Engineer: The target is the chi subunit of DNA polymerase III from Pseudomonadota, with this sequence: MTRIDFHLNVSDHLLYTCRLIRKAYGSGLKIVCYSTRPEVLENLDKLLWTFSEEDFLPHVLSGHPGVADTPIVLTDKADDISHYDLLINLDEQWPPFFARFERLVEIVGTDESNKALARQRYKFYKERGYPLNTFDRATA

The starting design is a 66-residue minibinder: QIEITSKVGYLLVYVKAKGKKYKRATVKGASPKVKVMMMILSNGDVDVPIKRLEPNKEYELVLFEN

Predicted starting complex, target first:
Amino acid sequence: MTRIDFHLNVSDHLLYTCRLIRKAYGSGLKIVCYSTRPEVLENLDKLLWTFSEEDFLPHVLSGHPGVADTPIVLTDKADDISHYDLLINLDEQWPPFFARFERLVEIVGTDESNKALARQRYKFYKERGYPLNTFDRATA
Amino acid sequence: QIEITSKVGYLLVYVKAKGKKYKRATVKGASPKVKVMMMILSNGDVDVPIKRLEPNKEYELVLFEN
Repeated sequence: MTRIDFHLNVSDHLLYTCRLIRKAYGSGLKIVCYSTRPEVLENLDKLLWTFSEEDFLPHVLSGHPGVADTPIVLTDKADDISHYDLLINLDEQWPPFFARFERLVEIVGTDESNKALARQRYKFYKERGYPLNTFDRATA
Repeated sequence: QIEITSKVGYLLVYVKAKGKKYKRATVKGASPKVKVMMMILSNGDVDVPIKRLEPNKEYELVLFEN
């Protein structure tokens, strides 16, 4: 059953996501990042290449011929994704395929409209009986 | 076939192997701060991200089969 963690009050979604990906990748996990907004995926893609001065976080977008061979995948859809360890949601809607992952991380910003949409996703998961945890990152 | 994507701060080079088996990549003329990775795909193609290149300077990417 997917374990769902809400990381609240994150001031920089993309930088926070890069740090989370680096930690999970260093632990040997395979990671999928989800958004339906192409600018979010494009900006994350650029940041993942440049975020660390000394190394690379190997990643591709869905549709790339290397999706199955690459530990980090950025996607707007469920198709051709074989990773099951960690799903990171950067979208305002829940990922429709989330339940096949061992863990889902929800990243919630400081903006009130973003928080309101996140409360709707929290309620959706809670009503379905998924294990939920929250972590306040305002001081991280 | 070689496909190159140039962005601010990094360059992505995609090389179709066409039956060759590449094993490593180097950037000739690069200072030690330049970083390169070679991602070998199951079809044999390679994806080569390169970063910390100096603007307006020429470099040579060399792929080795050994």

Where is the site?

Analyst: It covers target helix residues Tyr25, Lys46 and Trp49, a loop from Ser52 to Pro58, strand residues His59 and Val60, and a loop from His64 to Pro71. All structures and binding changes here are computed predictions, not measurements.

Engineer: The starting design is our reference, and it has no reliable pose to show contacts. Hypothetically, would changing binder Tyr14 to Gln, in strand 2, make binding worse or better?

Analyst: Worse, in the prediction. The mutant has no reliable pose either, so contacts cannot explain the drop.

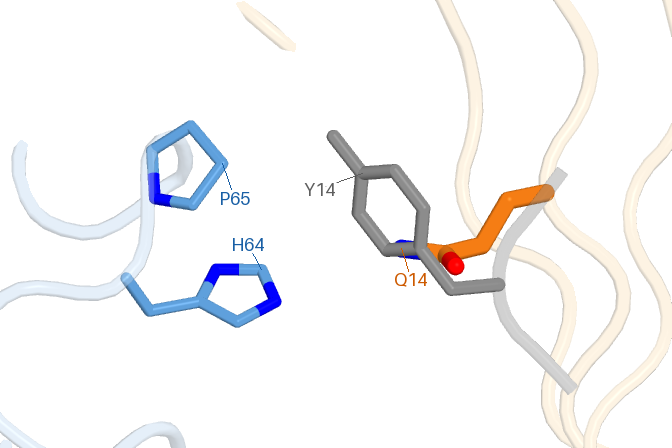
Binder Tyr14 to Gln near target His64 and Pro65, with the old side chain gray, the new one orange and target residues blue. Here and below, any dashes link polar atoms that lie close in one sampled model; the text counts only contacts that most of the models share.

Engineer: What happens when that unplaced binder carries Gly9 to Tyr and Arg52 to Tyr in loops, plus Leu12 to Ser in strand 2?

Analyst: Predicted binding improves greatly, and this becomes the reference. A pose emerges with both tyrosines against target Thr50 and Ser12 against target Trp49. Tyr52 also hydrogen-bonds to the target's Glu53 backbone. The mutations arrive together, so none earns individual credit.

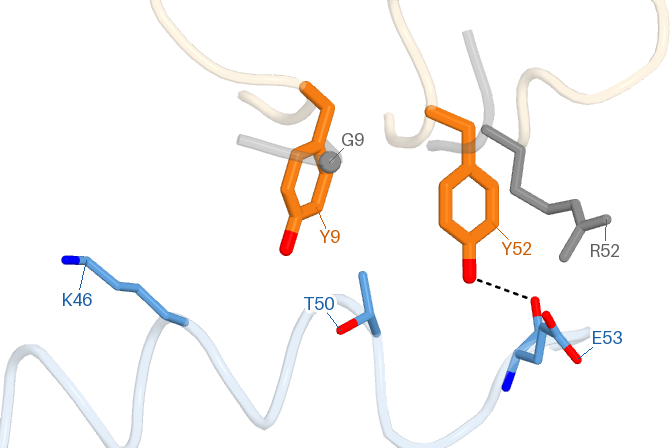
Binder Arg52 to Tyr and Gly9 to Tyr, with target Lys46, Thr50 and Glu53.

Engineer: Binder Ser12 touches target Trp49. Binder Met37, in strand 4, rests on target Phe56 and Pro58, and binder Pro49, in strand 5, on target Trp49 and Phe56. How do Ser12 to Ile, Met37 to Asp and Pro49 to Glu look together?

Analyst: Poor; predicted binding deteriorates sharply, and no dependable pose remains. Putting carboxylates against nonpolar rings probably costs them water without compensation, though the mutations are not separated.

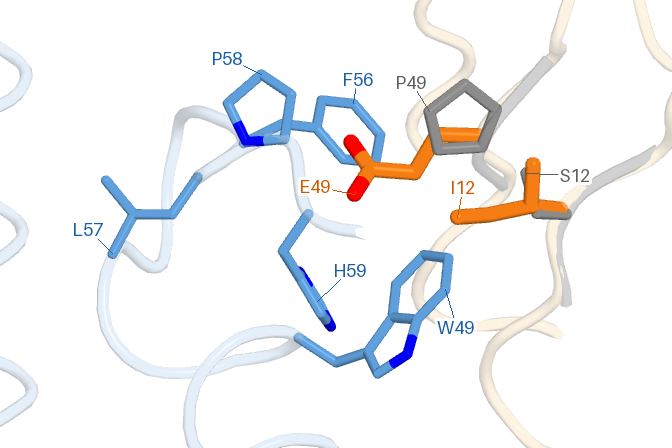
Binder Ser12 to Ile and Pro49 to Glu, laid onto the earlier pose, with target Trp49, Phe56, Leu57, Pro58 and His59.

Engineer: Is binder Pro49 to Tyr alone, at that contact with target Trp49 and Phe56, an upgrade?

Analyst: Yes, a predicted upgrade, and the new reference. Tyrosine keeps those partners, reaches target Pro58 and hydrogen-bonds to the target's His59 backbone. A broad aromatic ring likely covers this patch better than proline. Elsewhere, binder Asp47 gains contact with target His64, while binder Met39 leaves target Thr70 and binder Tyr52 leaves target Thr50.

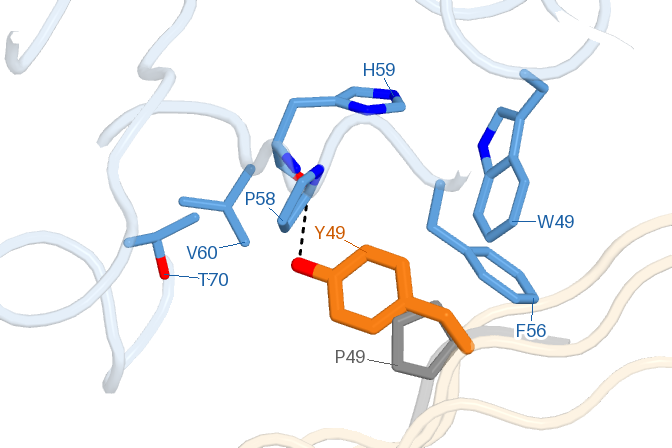
Binder Pro49 to Tyr, with target Trp49, Phe56, Pro58, His59, Val60 and Thr70.

Engineer: Binder Met39, in strand 4, lies against target Pro58, and binder Asp47, in strand 5, touches and hydrogen-bonds to target His64. Would a mutant with Met39 to Leu and Asp47 to Asn be preferred?

Analyst: Yes, it is predicted to bind better and becomes the reference. Leu39 meets target Thr70, while Asn47 only grazes target Val60 and His64. Binder Tyr49 adds packing against target His59, and binder Lys51 leaves target Trp49. Better nonpolar fit may outweigh the lost hydrogen bond, but either mutation could be responsible.

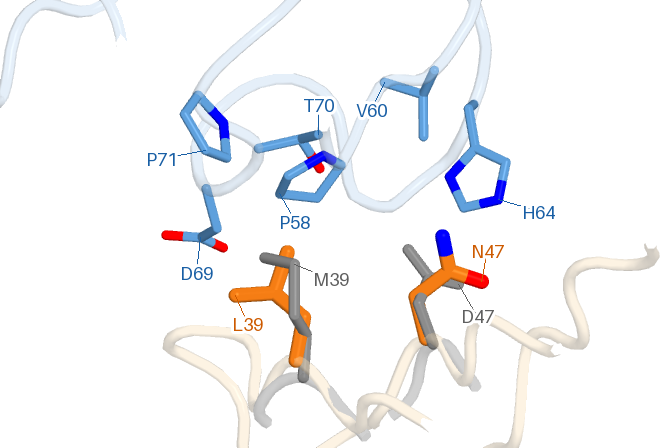
Binder Met39 to Leu and Asp47 to Asn, with target Pro58, Val60, His64, Asp69, Thr70 and Pro71.

Engineer: Binder Tyr52 hydrogen-bonds to the target's Glu53 backbone. Would Tyr52 to Lys make binding worse or better?

Analyst: Neither, by the prediction, so the reference stands. Lysine only brushes target Glu53 and Glu54, suggesting that the tyrosine's hydrogen bond adds little.

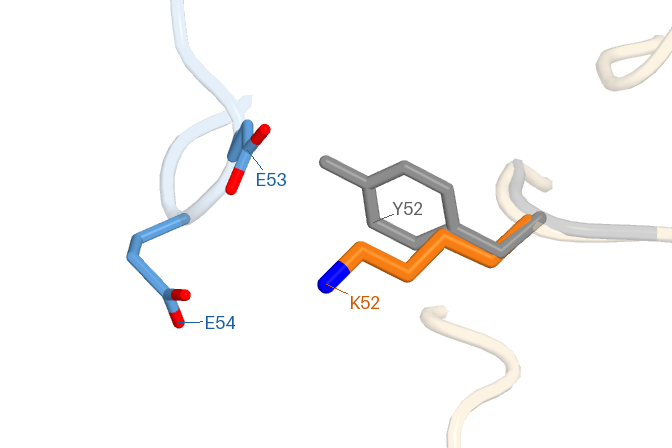
Binder Tyr52 to Lys, with target Glu53 and Glu54.

Engineer: In binder strand 2, Leu11 skims target Trp49 and Ser12 sits against it. What happens with Leu11 to Ile and Ser12 to Leu, together with Tyr52 to Lys?

Analyst: Binding probably stays level, and the reference is unchanged. Ile11 remains peripheral, and Leu12 touches target Trp49 and His64. Lys52 keeps the backbone bond and forms a salt bridge with target Glu54. Binder Tyr10 and Asn47 gain contacts, but binder Tyr14 loses target His64. The changes may cancel, and exposed salt bridges often contribute little.

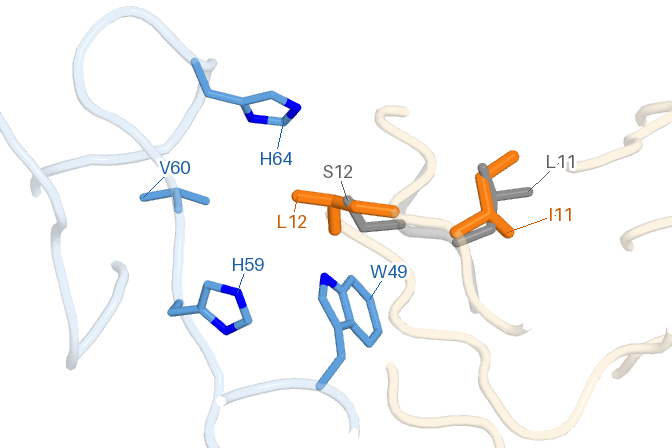
Binder Ser12 to Leu and Leu11 to Ile, with target Trp49, His59, Val60 and His64.

Engineer: Binder Lys35, in strand 4, and Lys51, in strand 5, both lean on target Phe56, and Lys51 hydrogen-bonds to the target's Ser52 and Asp55 backbone. Binder Leu39 touches target Thr70. How do Lys35 to Tyr, Leu39 to Tyr and Lys51 to Arg look?

Analyst: Poor, with a steep fall in predicted binding. Tyr35 keeps target Phe56, while Tyr39 shifts to target Pro58 and Pro71 and bonds to the target's Asp69 backbone. Arg51 touches target Trp49 and Phe56 but trades the backbone bond at target Asp55 for one at Glu53. Binder Tyr49 loses its packing against target His59. The bulkier residues may disturb the fit, though the contacts identify no single cause.

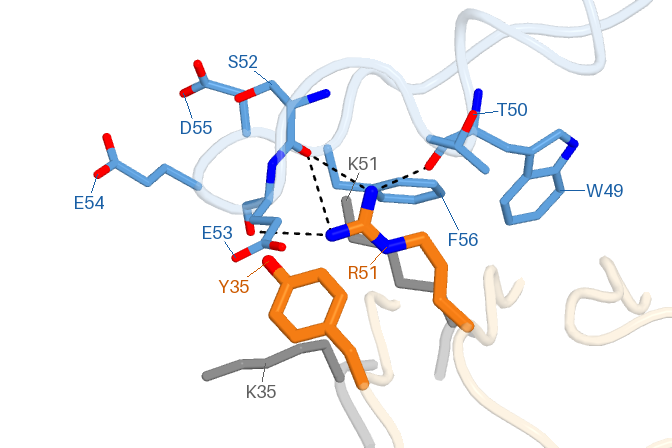
Binder Lys51 to Arg and Lys35 to Tyr, with target Trp49, Thr50 and Ser52 through Phe56.

Engineer: Binder Tyr14 lies across target His64 and Pro65. Is Tyr14 to Ala an upgrade?

Analyst: No, a large predicted downgrade. Alanine keeps target Pro65 but loses His64, and a new bond from binder Asn47 to the target's Pro65 backbone does not compensate. The ring's broad surface likely matters, consistent with the earlier glutamine result.

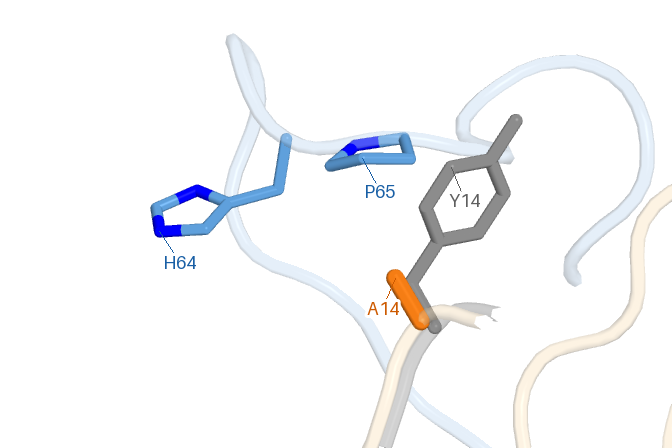
Binder Tyr14 to Ala, with target His64 and Pro65.

Engineer: Binder Val36, in strand 4, has only glancing contact with target Phe56. Binder Tyr49 spans target Trp49, Phe56, Pro58 and His59. Would Val36 to Ile with Tyr49 to Arg be preferred?

Analyst: No, the reference is predicted to bind far better. The mutant cannot be placed with confidence. I suspect the arginine, which brings charge to a largely nonpolar patch, but it is not isolated.

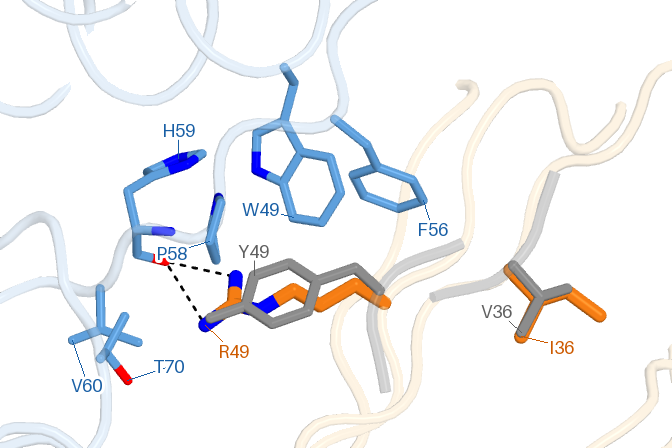
Binder Tyr49 to Arg and Val36 to Ile, with target Trp49, Phe56, Pro58, His59, Val60 and Thr70.

Engineer: Binder Tyr10, in strand 2, rests against target Trp49. Would Tyr10 to Leu, paired with the same Tyr49 to Arg, be worse or better?

Analyst: Far worse in the prediction, again without a credible pose. The shared arginine strengthens that suspicion, though losing the ring at binder position 10 could also hurt.

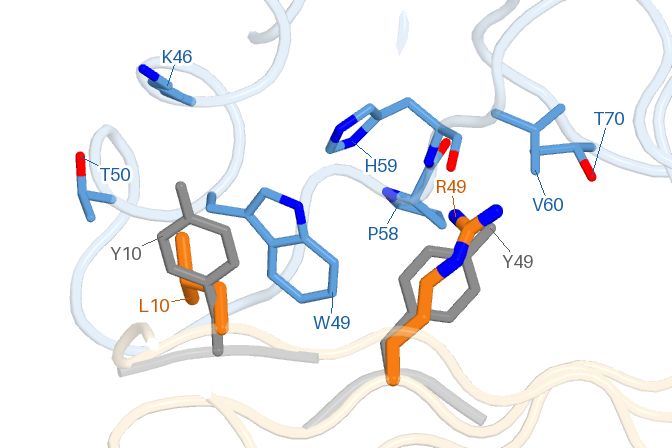
Binder Tyr49 to Arg and Tyr10 to Leu, laid onto the earlier pose, with target Lys46, Trp49, Thr50, Pro58, His59, Val60 and Thr70.

Engineer: What happens with binder Leu11 to Ile alone, where leucine just skims target Trp49?

Analyst: Binding probably stays level, so we keep the reference. Isoleucine makes equally faint contact, as expected for a conservative swap at the margin.

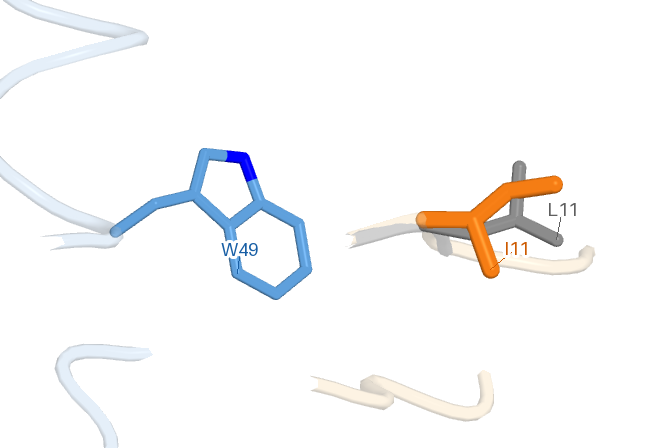
Binder Leu11 to Ile, with target Trp49.

Engineer: Binder Leu39 touches target Thr70, and binder Tyr49 covers the patch from target Trp49 to His59. How do Leu39 to Met and Tyr49 to Lys look?

Analyst: Poor; predicted binding drops a long way. Met39 touches target Pro58 and Thr70. Lys49 keeps target Trp49, Phe56 and the His59 backbone bond, but no longer packs against Pro58 or His59. Since an earlier reference carried Met39, lysine is the likelier cause, and the hydrogen bond seems no substitute for the ring.

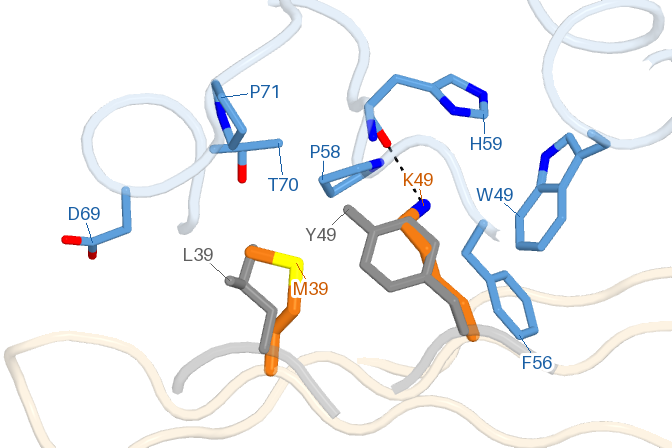
Binder Tyr49 to Lys and Leu39 to Met, with target Trp49, Phe56, Pro58, His59, Asp69, Thr70 and Pro71.

Engineer: Binder Leu41, in strand 4, nestles against target Gly66 and Asp69. Is Leu41 to Asn an upgrade?

Analyst: No, a large predicted downgrade. Asparagine keeps target Asp69 but loses Gly66. Other contacts shift too: binder Ser12 moves from target Trp49 to His64, binder Leu39 moves from target Thr70 to Pro58, and binder Tyr14 leaves target His64. Leucine's nonpolar bulk probably seats the binder against this loop.

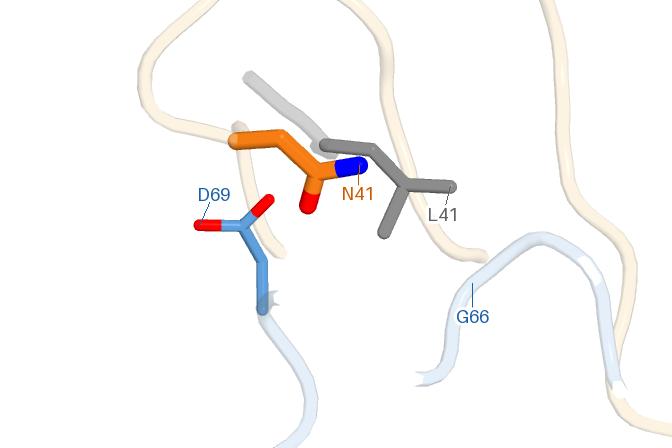
Binder Leu41 to Asn, with target Gly66 and Asp69.

Engineer: Binder Tyr10 contacts target Trp49, while binder Lys51 crosses target Phe56 and bonds to the loop backbone. Would Tyr10 to Met with Lys51 to Asn be preferred?

Analyst: No, the prediction strongly favors the reference, and the mutant has no trustworthy pose. Asparagine may be too short to replace lysine, and methionine lacks a ring, but their effects cannot be separated.

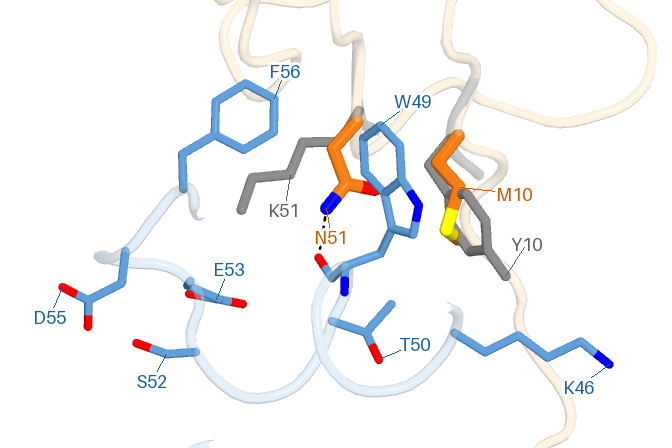
Binder Lys51 to Asn and Tyr10 to Met, with target Lys46, Trp49, Thr50, Ser52, Glu53, Asp55 and Phe56.

Engineer: Binder Tyr49 contacts target Trp49, Phe56, Pro58 and His59, whose backbone it hydrogen-bonds. Would Tyr49 to Trp be worse or better?

Analyst: Neither, in the prediction, and the reference stays. Tryptophan preserves those interactions and reaches target Thr70, which binder Leu39 gives up. Binder Asn47 gains packing and a hydrogen bond with target His64. Either aromatic residue seems to cover the patch adequately.

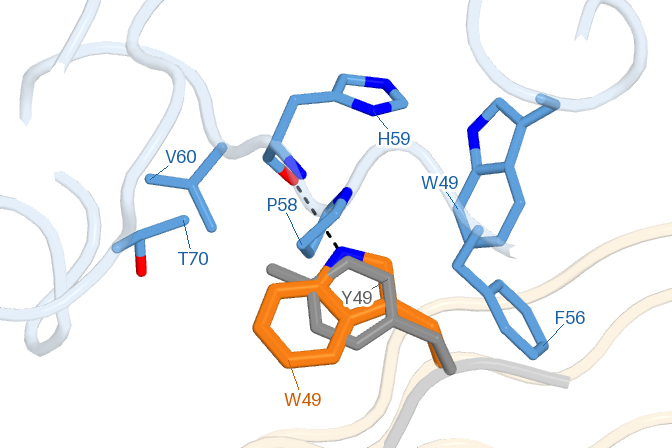
Binder Tyr49 to Trp, with target Trp49, Phe56, Pro58, His59, Val60 and Thr70.

Engineer: Which design is best overall?

Analyst: The one carrying Gly9 to Tyr, Leu12 to Ser, Met39 to Leu, Asp47 to Asn, Pro49 to Tyr and Arg52 to Tyr. It has a confident modelled interface and is predicted to bind far better than the start. Its sequence is: QIEITSKVYYLSVYVKAKGKKYKRATVKGASPKVKVMMLILSNGDVNVYIKYLEPNKEYELVLFEN

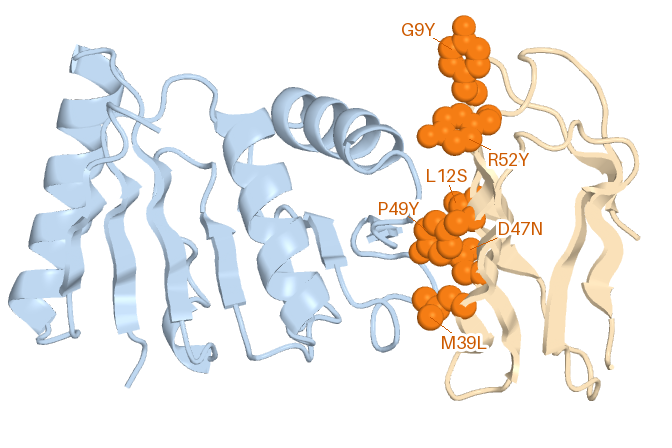
The final complex, with the target pale blue, the binder pale orange and side chains that differ from the start as orange spheres.

Engineer: So what does this target want from a binder?

Analyst: The predictions favor tyrosine or tryptophan at binder position 49, covering target Trp49, Phe56, Pro58 and His59 and bonding to the His59 backbone. They also favor binder Tyr14's ring against target His64 and Pro65, and nonpolar binder Leu41 against target Gly66 and Asp69.

Binder Tyr10, Lys35, Met37, Leu39 and Lys51 look worth keeping, though they were only changed in combination. Binder Ser42 hydrogen-bonds to target Asp69 but was never varied. Binder positions 11, 12 and 52 tolerate some substitution.

The predictions argue against charge at binder position 49, removing the ring at 14, or shortening Leu41 to a polar residue. Extra hydrogen bonds or salt bridges alone do not reliably improve predicted binding.